# Mutating a nanobody against an Ohr peroxiredoxin

The starting design was a 114-residue nanobody (VHH) for which modelling found no reliable placement on its target, an actinomycete peroxiredoxin of the Ohr subfamily. All structures were models, and every binding outcome was a prediction drawn from them, not a measurement.

Target sequence: MRILYSTAATARGGRDGEVVSDDGVLDLDLAIPVELGGPGGDRTNPEQLFAAGYAACFSSTVQHLAGQRGLDVTGLEVTVKVGLAHERGVSDLVVTLVVAFPSSVDAGQVAELLEAAHQMCPYSRATRGNVEVTLQVASLV

Starting nanobody: DVQLQESGGGLVQAGGSLRLSCAASGSIDDLYSIGWWRQAPGKEREFVARIAIGSDPGLADSVKGRFTISIDSAENTLALQMNRLKPEDTAVYYCFAVDSGQYWGQGTQVTVSS

In silico complex, binder last:
């Protein structure tokens, strides 16, 4: 298998520091949210970054599969909810994918697209068998 | 549940020092984070300092250079060394921990007179 694309990001200062991609496109300040005992504020965290990456990846996977089926998913929204759980020195992620399809896509097509996307999406494949990932369907508007 | 008990508060003149301590019922080294928040009369509770997994100790900008946070693993206590105290530091100081949930101590009063 050949790698088609490679990138990198560097973090400094841990969860109260910064993260920068090697091309500078991501250049973000980090802070521990108040729920985790930190200062919070207008800064990101590893959980938001994971949620953003997964949402972008999953939405593109759904669009690709819909296109193959001749389905128009204009207005599709993918929200990835990420929870951080902690117990006895161990932290784990819990993930929920909330996907809203336009009304033009019927329920049978929604179910089939979601199943196929969850099998194909690299984030879904990377988390399978390790992270609890739940799928939910939501209505737009 | 994590039980937290603060001590070391009191009255001090501006420019002085105090050391707060927080005793925890479980091992501090197993917590996700432990730290200090404070609440002045009529104000919302605000972040002061914390120690968390995967980060260096963090302090609010208003206290950097004056306060130091540390853990004594042998005594299983969290400490906040407060130097060059200002009247603006007057507040109730709370120990706060994150584990399977969020846990607060009862608070200790710090009063800095001018």

Residues were numbered sequentially along each chain, not by an antibody scheme. Each step compared one nanobody mutation with the reference, the best design up to that point.

## 1. Asp30→Gly

Asp30→Gly, in CDR1, left the ranking about the same. Removing the acidic side chain did not settle the nanobody on the target, and the starting design remained the reference.

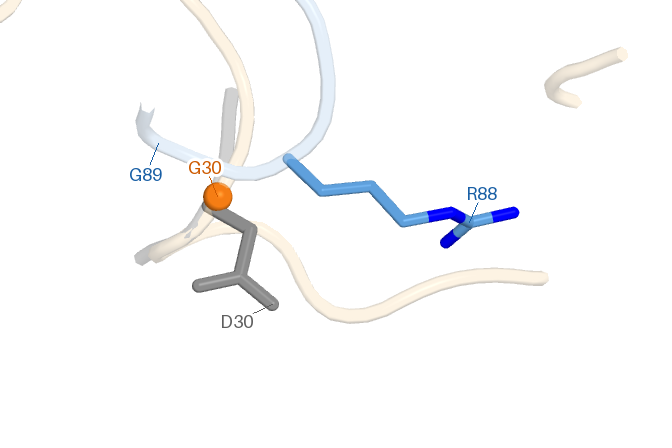
Asp30→Gly with target Arg88 and Gly89, showing the old side chain in gray, the new in orange and target residues in blue. These views use one predicted model apiece and draw its polar contacts as dashes; the text counts only contacts that most of the models share.

## 2. Gly58→Leu

With Gly58→Leu in CDR2, predicted affinity was essentially unchanged. The added hydrophobic bulk produced no dependable binding position, and the mutation was set aside.

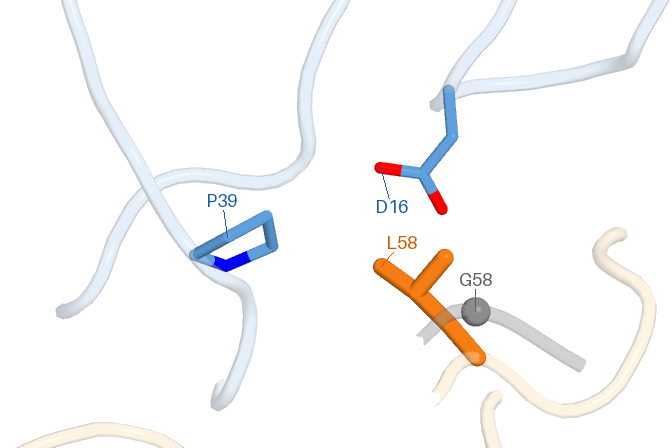
Gly58→Leu with target Asp16 and Pro39.

## 3. Gly58→Asn

Gly58→Asn ranked worse and was dropped. It placed a polar amide where leucine had been tolerated, but with the docking still uncertain, no contact could account for the difference.

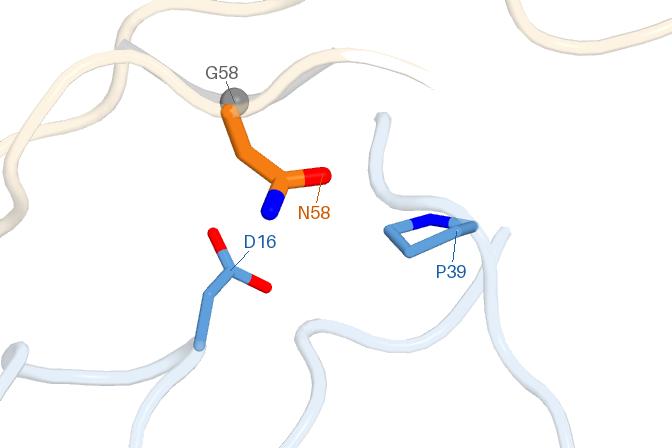
Gly58→Asn with target Asp16 and Pro39.

## 4. Tyr32→Pro

Predicted affinity decreased with Tyr32→Pro in CDR1, so tyrosine stayed. Proline removed an aromatic ring and constrained the backbone; either might have mattered, though neither model gave trustworthy contacts.

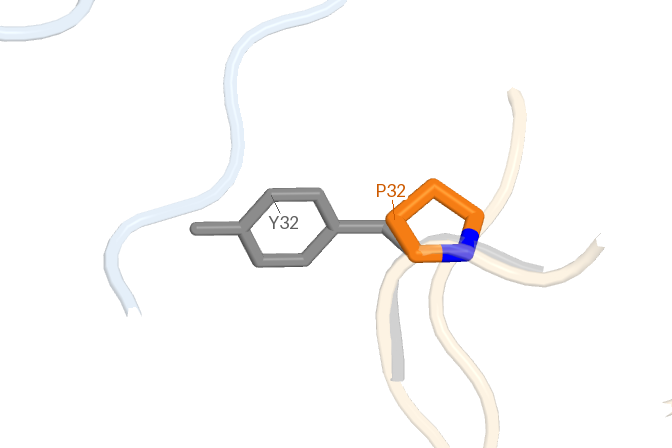
Tyr32→Pro, with the old binder laid onto the new pose and no target residue close enough to draw.

## 5. Phe96→Leu

Phe96→Leu, at the base of CDR3, ranked about level with the reference and was not adopted. One hydrophobic side chain replaced another, and the placement remained unresolved.

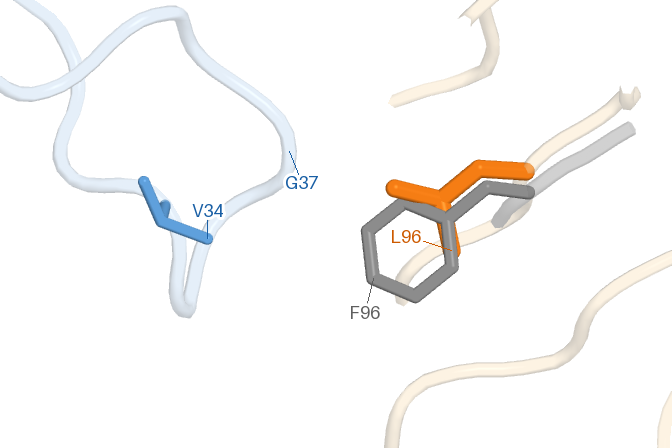
Phe96→Leu with target Val34 and Gly37.

## 6. Val98→Phe

The CDR3 mutation Val98→Phe ranked worse and was discarded. A large ring may have been harder to accommodate than compact valine, although the models were too uncertain to show this.

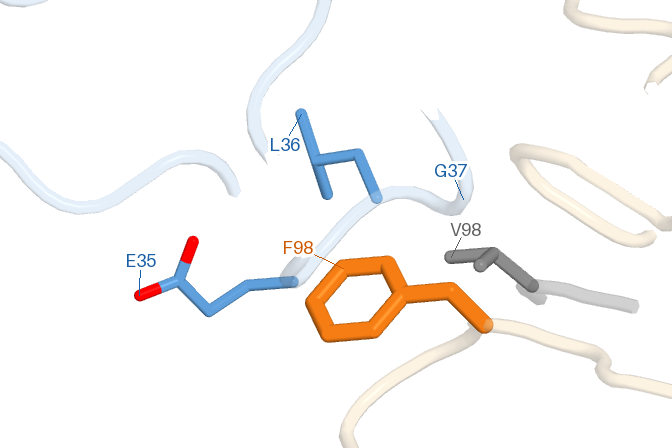
Val98→Phe with target Glu35, Leu36 and Gly37.

## 7. Leu31→Pro

Leu31→Pro decreased predicted affinity, and leucine was retained. Proline could have restricted the shape of CDR1, but there was no credible interface against which to check that idea.

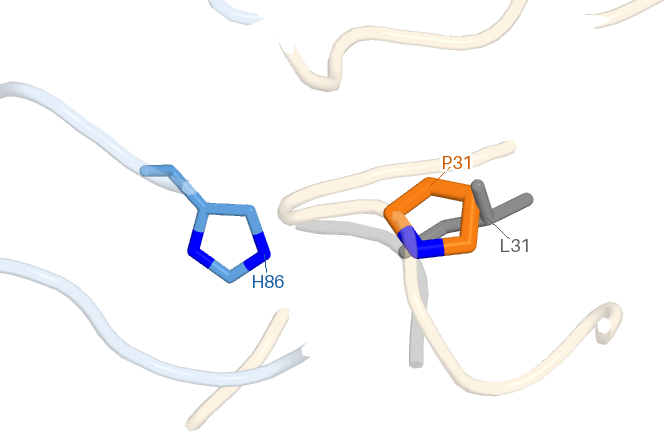
Leu31→Pro with target His86.

## 8. Tyr32→His

Tyr32→His ranked below the reference, which stood. Histidine kept an aromatic ring, but a smaller and more polar one. Although the docking stayed ambiguous, this and the proline result suggested a preference for tyrosine's broader surface.

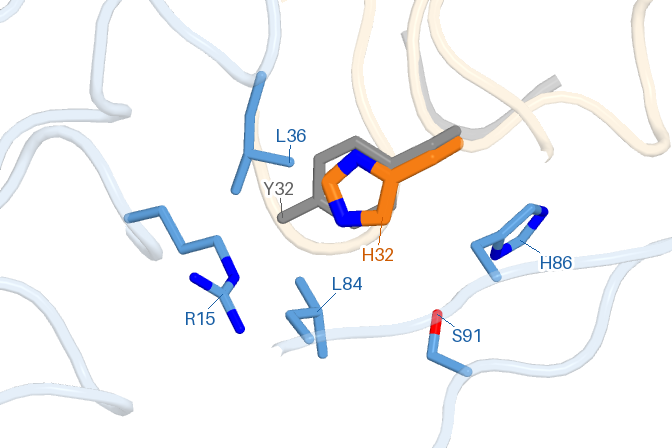
Tyr32→His with target Arg15, Leu36, Leu84, His86 and Ser91.

## 9. Arg50→Met

Arg50→Met, in CDR2, increased predicted affinity and became the reference. The nanobody now took up a defined position, with Met50 resting against Ile32, Gly37 and Gly38 in a target loop. Glycines leave the backbone exposed to close approach, and a flexible, uncharged side chain probably suited this patch better than arginine's charged tip.

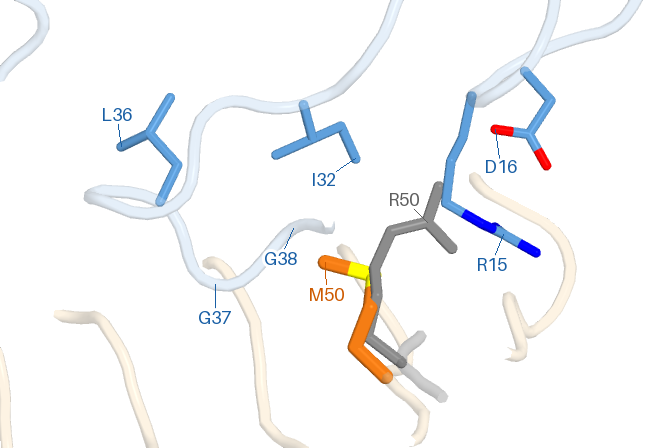
Arg50→Met with target Arg15, Asp16, Ile32, Leu36, Gly37 and Gly38.

## 10. Val98→Met

Val98→Met ranked worse and was not kept. Val98 had lain against target Leu36, whereas with methionine the nanobody could no longer be placed reliably. Together with the phenylalanine result, this suggested that the site favored a short, branched side chain over a larger hydrophobic one.

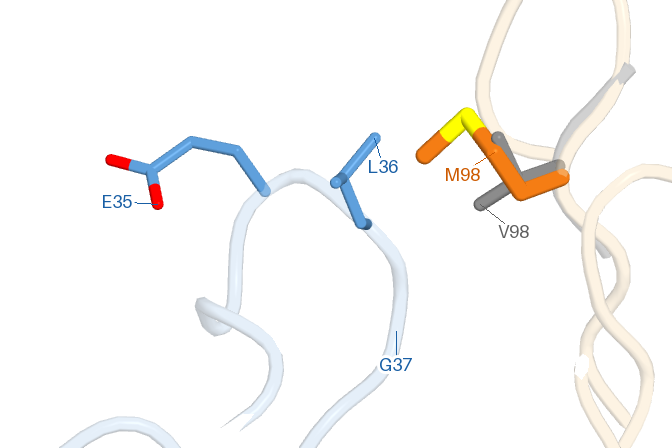
Val98→Met with target Glu35, Leu36 and Gly37.

## 11. Tyr32→Glu

Predicted affinity decreased sharply with Tyr32→Glu, and the reference was unchanged. Tyr32 had nestled against target Leu36, Leu84 and His86, while its backbone hydrogen-bonded to His86. With glutamate, the defined binding position was lost. A carboxylate was presumably a poor substitute for a broad ring among the leucines.

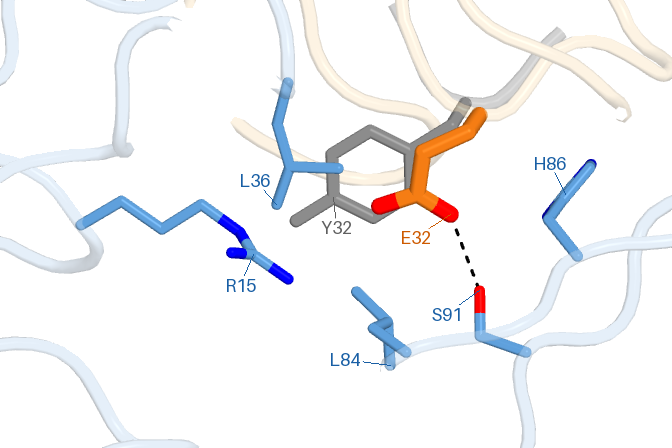
Tyr32→Glu with target Arg15, Leu36, Leu84, His86 and Ser91.

## 12. Asp30→Leu

Asp30→Leu ranked better and joined Met50 in the reference. The backbone at position 30 kept its hydrogen bonds to target His86 and the backbone of Gly89, while leucine added contact with Arg88. Aspartate might seem the natural partner for arginine, but it had formed no salt bridge here. Leucine probably exploited the nonpolar part of Arg88, which glycine, with no side chain, could not have done.

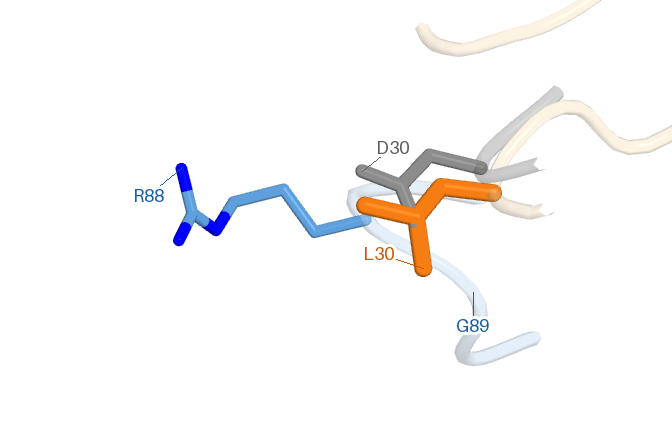
Asp30→Leu with target Arg88 and Gly89.

## 13. Gly58→Leu

Made in the presence of Met50 and Leu30, Gly58→Leu increased predicted affinity and was carried forward. Glycine had only grazed target Asp16, whereas leucine lay against both Asp16 and the nonpolar ring of Pro39. The same mutation had been neutral in step 2, so its benefit apparently depended on the rest of the interface holding it in place.

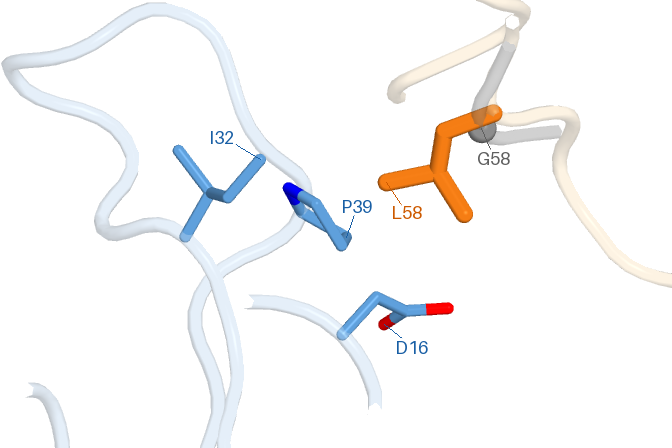
Gly58→Leu with target Asp16, Ile32 and Pro39.

## 14. Met50→Arg

The reversion Met50→Arg ranked far worse, so methionine stayed. Arginine still touched target Ile32 and formed a salt bridge with Asp16, and nanobody Asp99 gained a hydrogen bond to the backbone of target Arg88. Contact with Gly37 and Gly38 disappeared, however. The new polar interactions apparently did not repay the poorer fit and the cost of partly burying a charge.

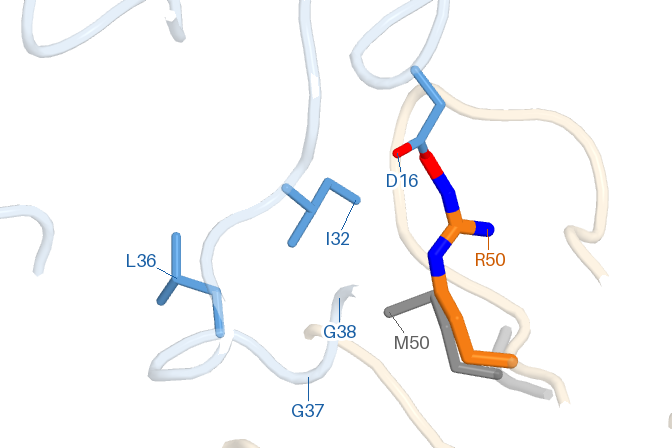
Met50→Arg with target Asp16, Ile32, Leu36, Gly37 and Gly38.

## 15. Phe96→Tyr

Phe96→Tyr made little difference to predicted affinity and was not taken up. The ring stayed against target Gly37, and the new hydroxyl hydrogen-bonded to the backbone of Val34. That bond may merely have replaced interactions with water.

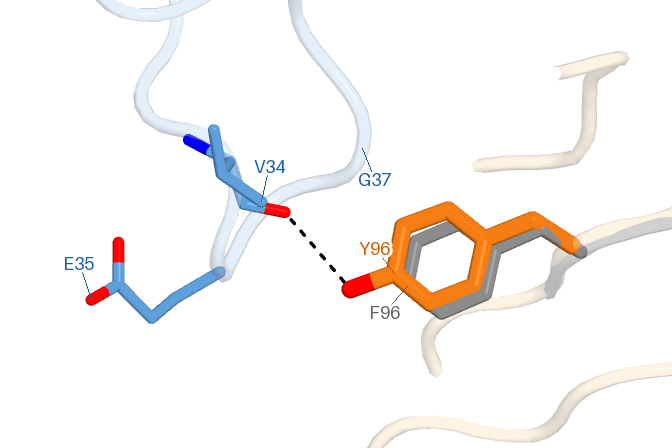
Phe96→Tyr with target Val34, Glu35 and Gly37.

## 16. Leu30→Pro

Leu30→Pro ranked worse, leaving leucine in the reference. Proline preserved both the contact with target Arg88 and the backbone hydrogen bonds to His86 and Gly89, so the contacts did not explain the decline. Strain in CDR1 was one possibility.

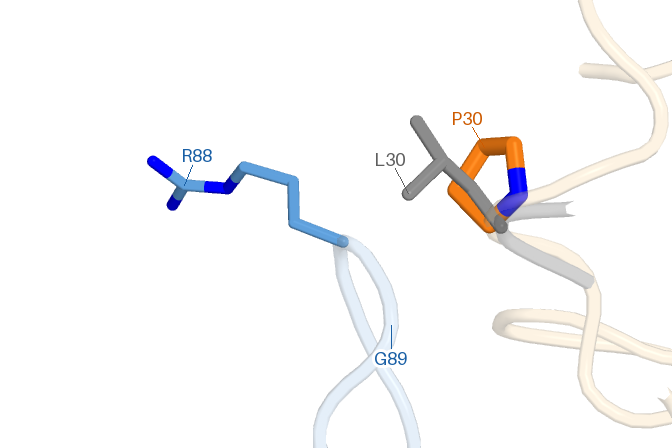
Leu30→Pro with target Arg88 and Gly89.

## 17. Gln102→Gly

After Gln102→Gly in CDR3, the ranking held roughly steady, and the reference stood. Glutamine had hydrogen-bonded to the backbone of target Glu35, while glycine made no lasting contact with the target. The bond therefore seemed to contribute little.

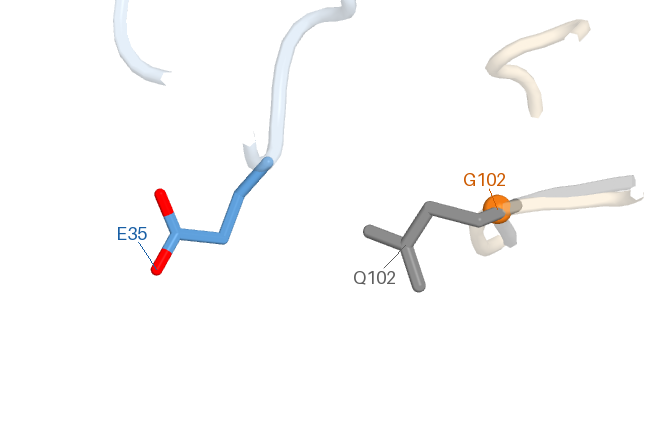
Gln102→Gly with target Glu35.

## 18. Met50→Tyr

Met50→Tyr caused a large decrease in predicted affinity and was rejected. Tyrosine retained the contacts with target Ile32, Gly37 and Gly38 and added a hydrogen bond to Asp16, so lost contacts were not the explanation. Its rigid ring and polar tip may have fitted the site less comfortably than methionine's pliable chain.

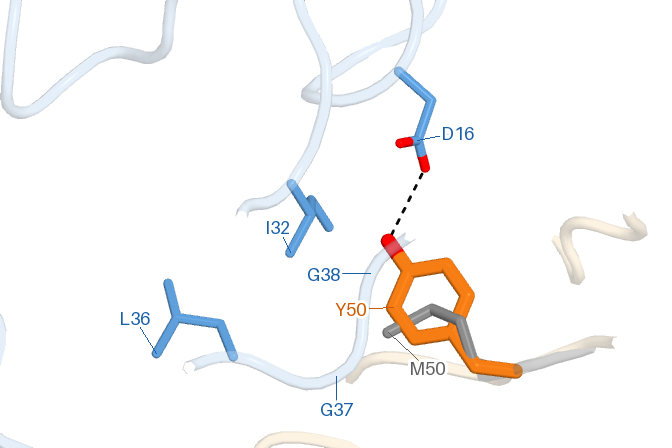
Met50→Tyr with target Asp16, Ile32, Leu36, Gly37 and Gly38.

## The resulting design and the target's preferences

The best design, reached at step 13, combined Asp30→Leu, Arg50→Met and Gly58→Leu. It ranked far better than the start, and its interface was predicted with moderate confidence.

Final nanobody: DVQLQESGGGLVQAGGSLRLSCAASGSIDLLYSIGWWRQAPGKEREFVAMIAIGSDPLLADSVKGRFTISIDSAENTLALQMNRLKPEDTAVYYCFAVDSGQYWGQGTQVTVSS

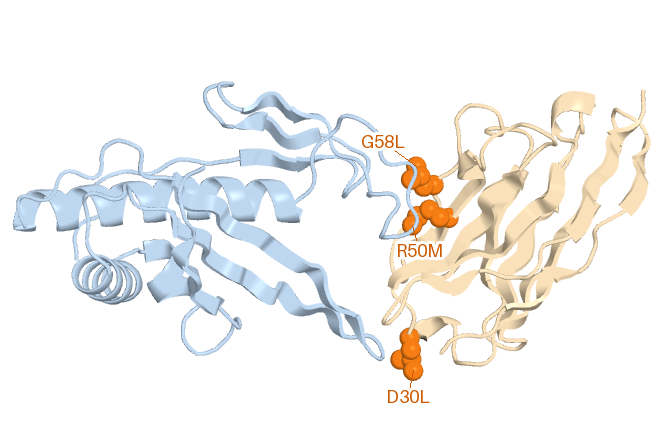
The final complex, with the target in pale blue, the nanobody in pale orange and side chains that differ from the start as orange spheres.

The modelled interface centered on the target loop from Ile32 to Pro39, together with the stretch from Leu84 to Gly89. Nanobody Ser33 hydrogen-bonded to the backbone of target Leu36, while framework Trp37 met Val34 and framework Phe47 covered Gly38 and Pro39. These nanobody positions were never mutated, so their importance remained untested.

The predictions favored mainly nonpolar side chains of the appropriate shape. The nanobody did best with flexible methionine at 50 against target Ile32, Gly37 and Gly38, tyrosine at 32 against Leu36, Leu84 and His86, and compact valine at 98 beside Leu36. Leucine was preferred at 30, against target Arg88, and at 58, against Asp16 and Pro39, although the latter helped only once the nanobody had a defined position. Positions 96 and 102 tolerated the changes tried, and gaining or losing a hydrogen bond there mattered little.

The predictions argued against proline at nanobody positions 30 to 32, histidine or glutamate at 32, asparagine at 58, and larger side chains at 98. They strongly disfavored arginine or tyrosine at 50, even though both offered a polar interaction with target Asp16.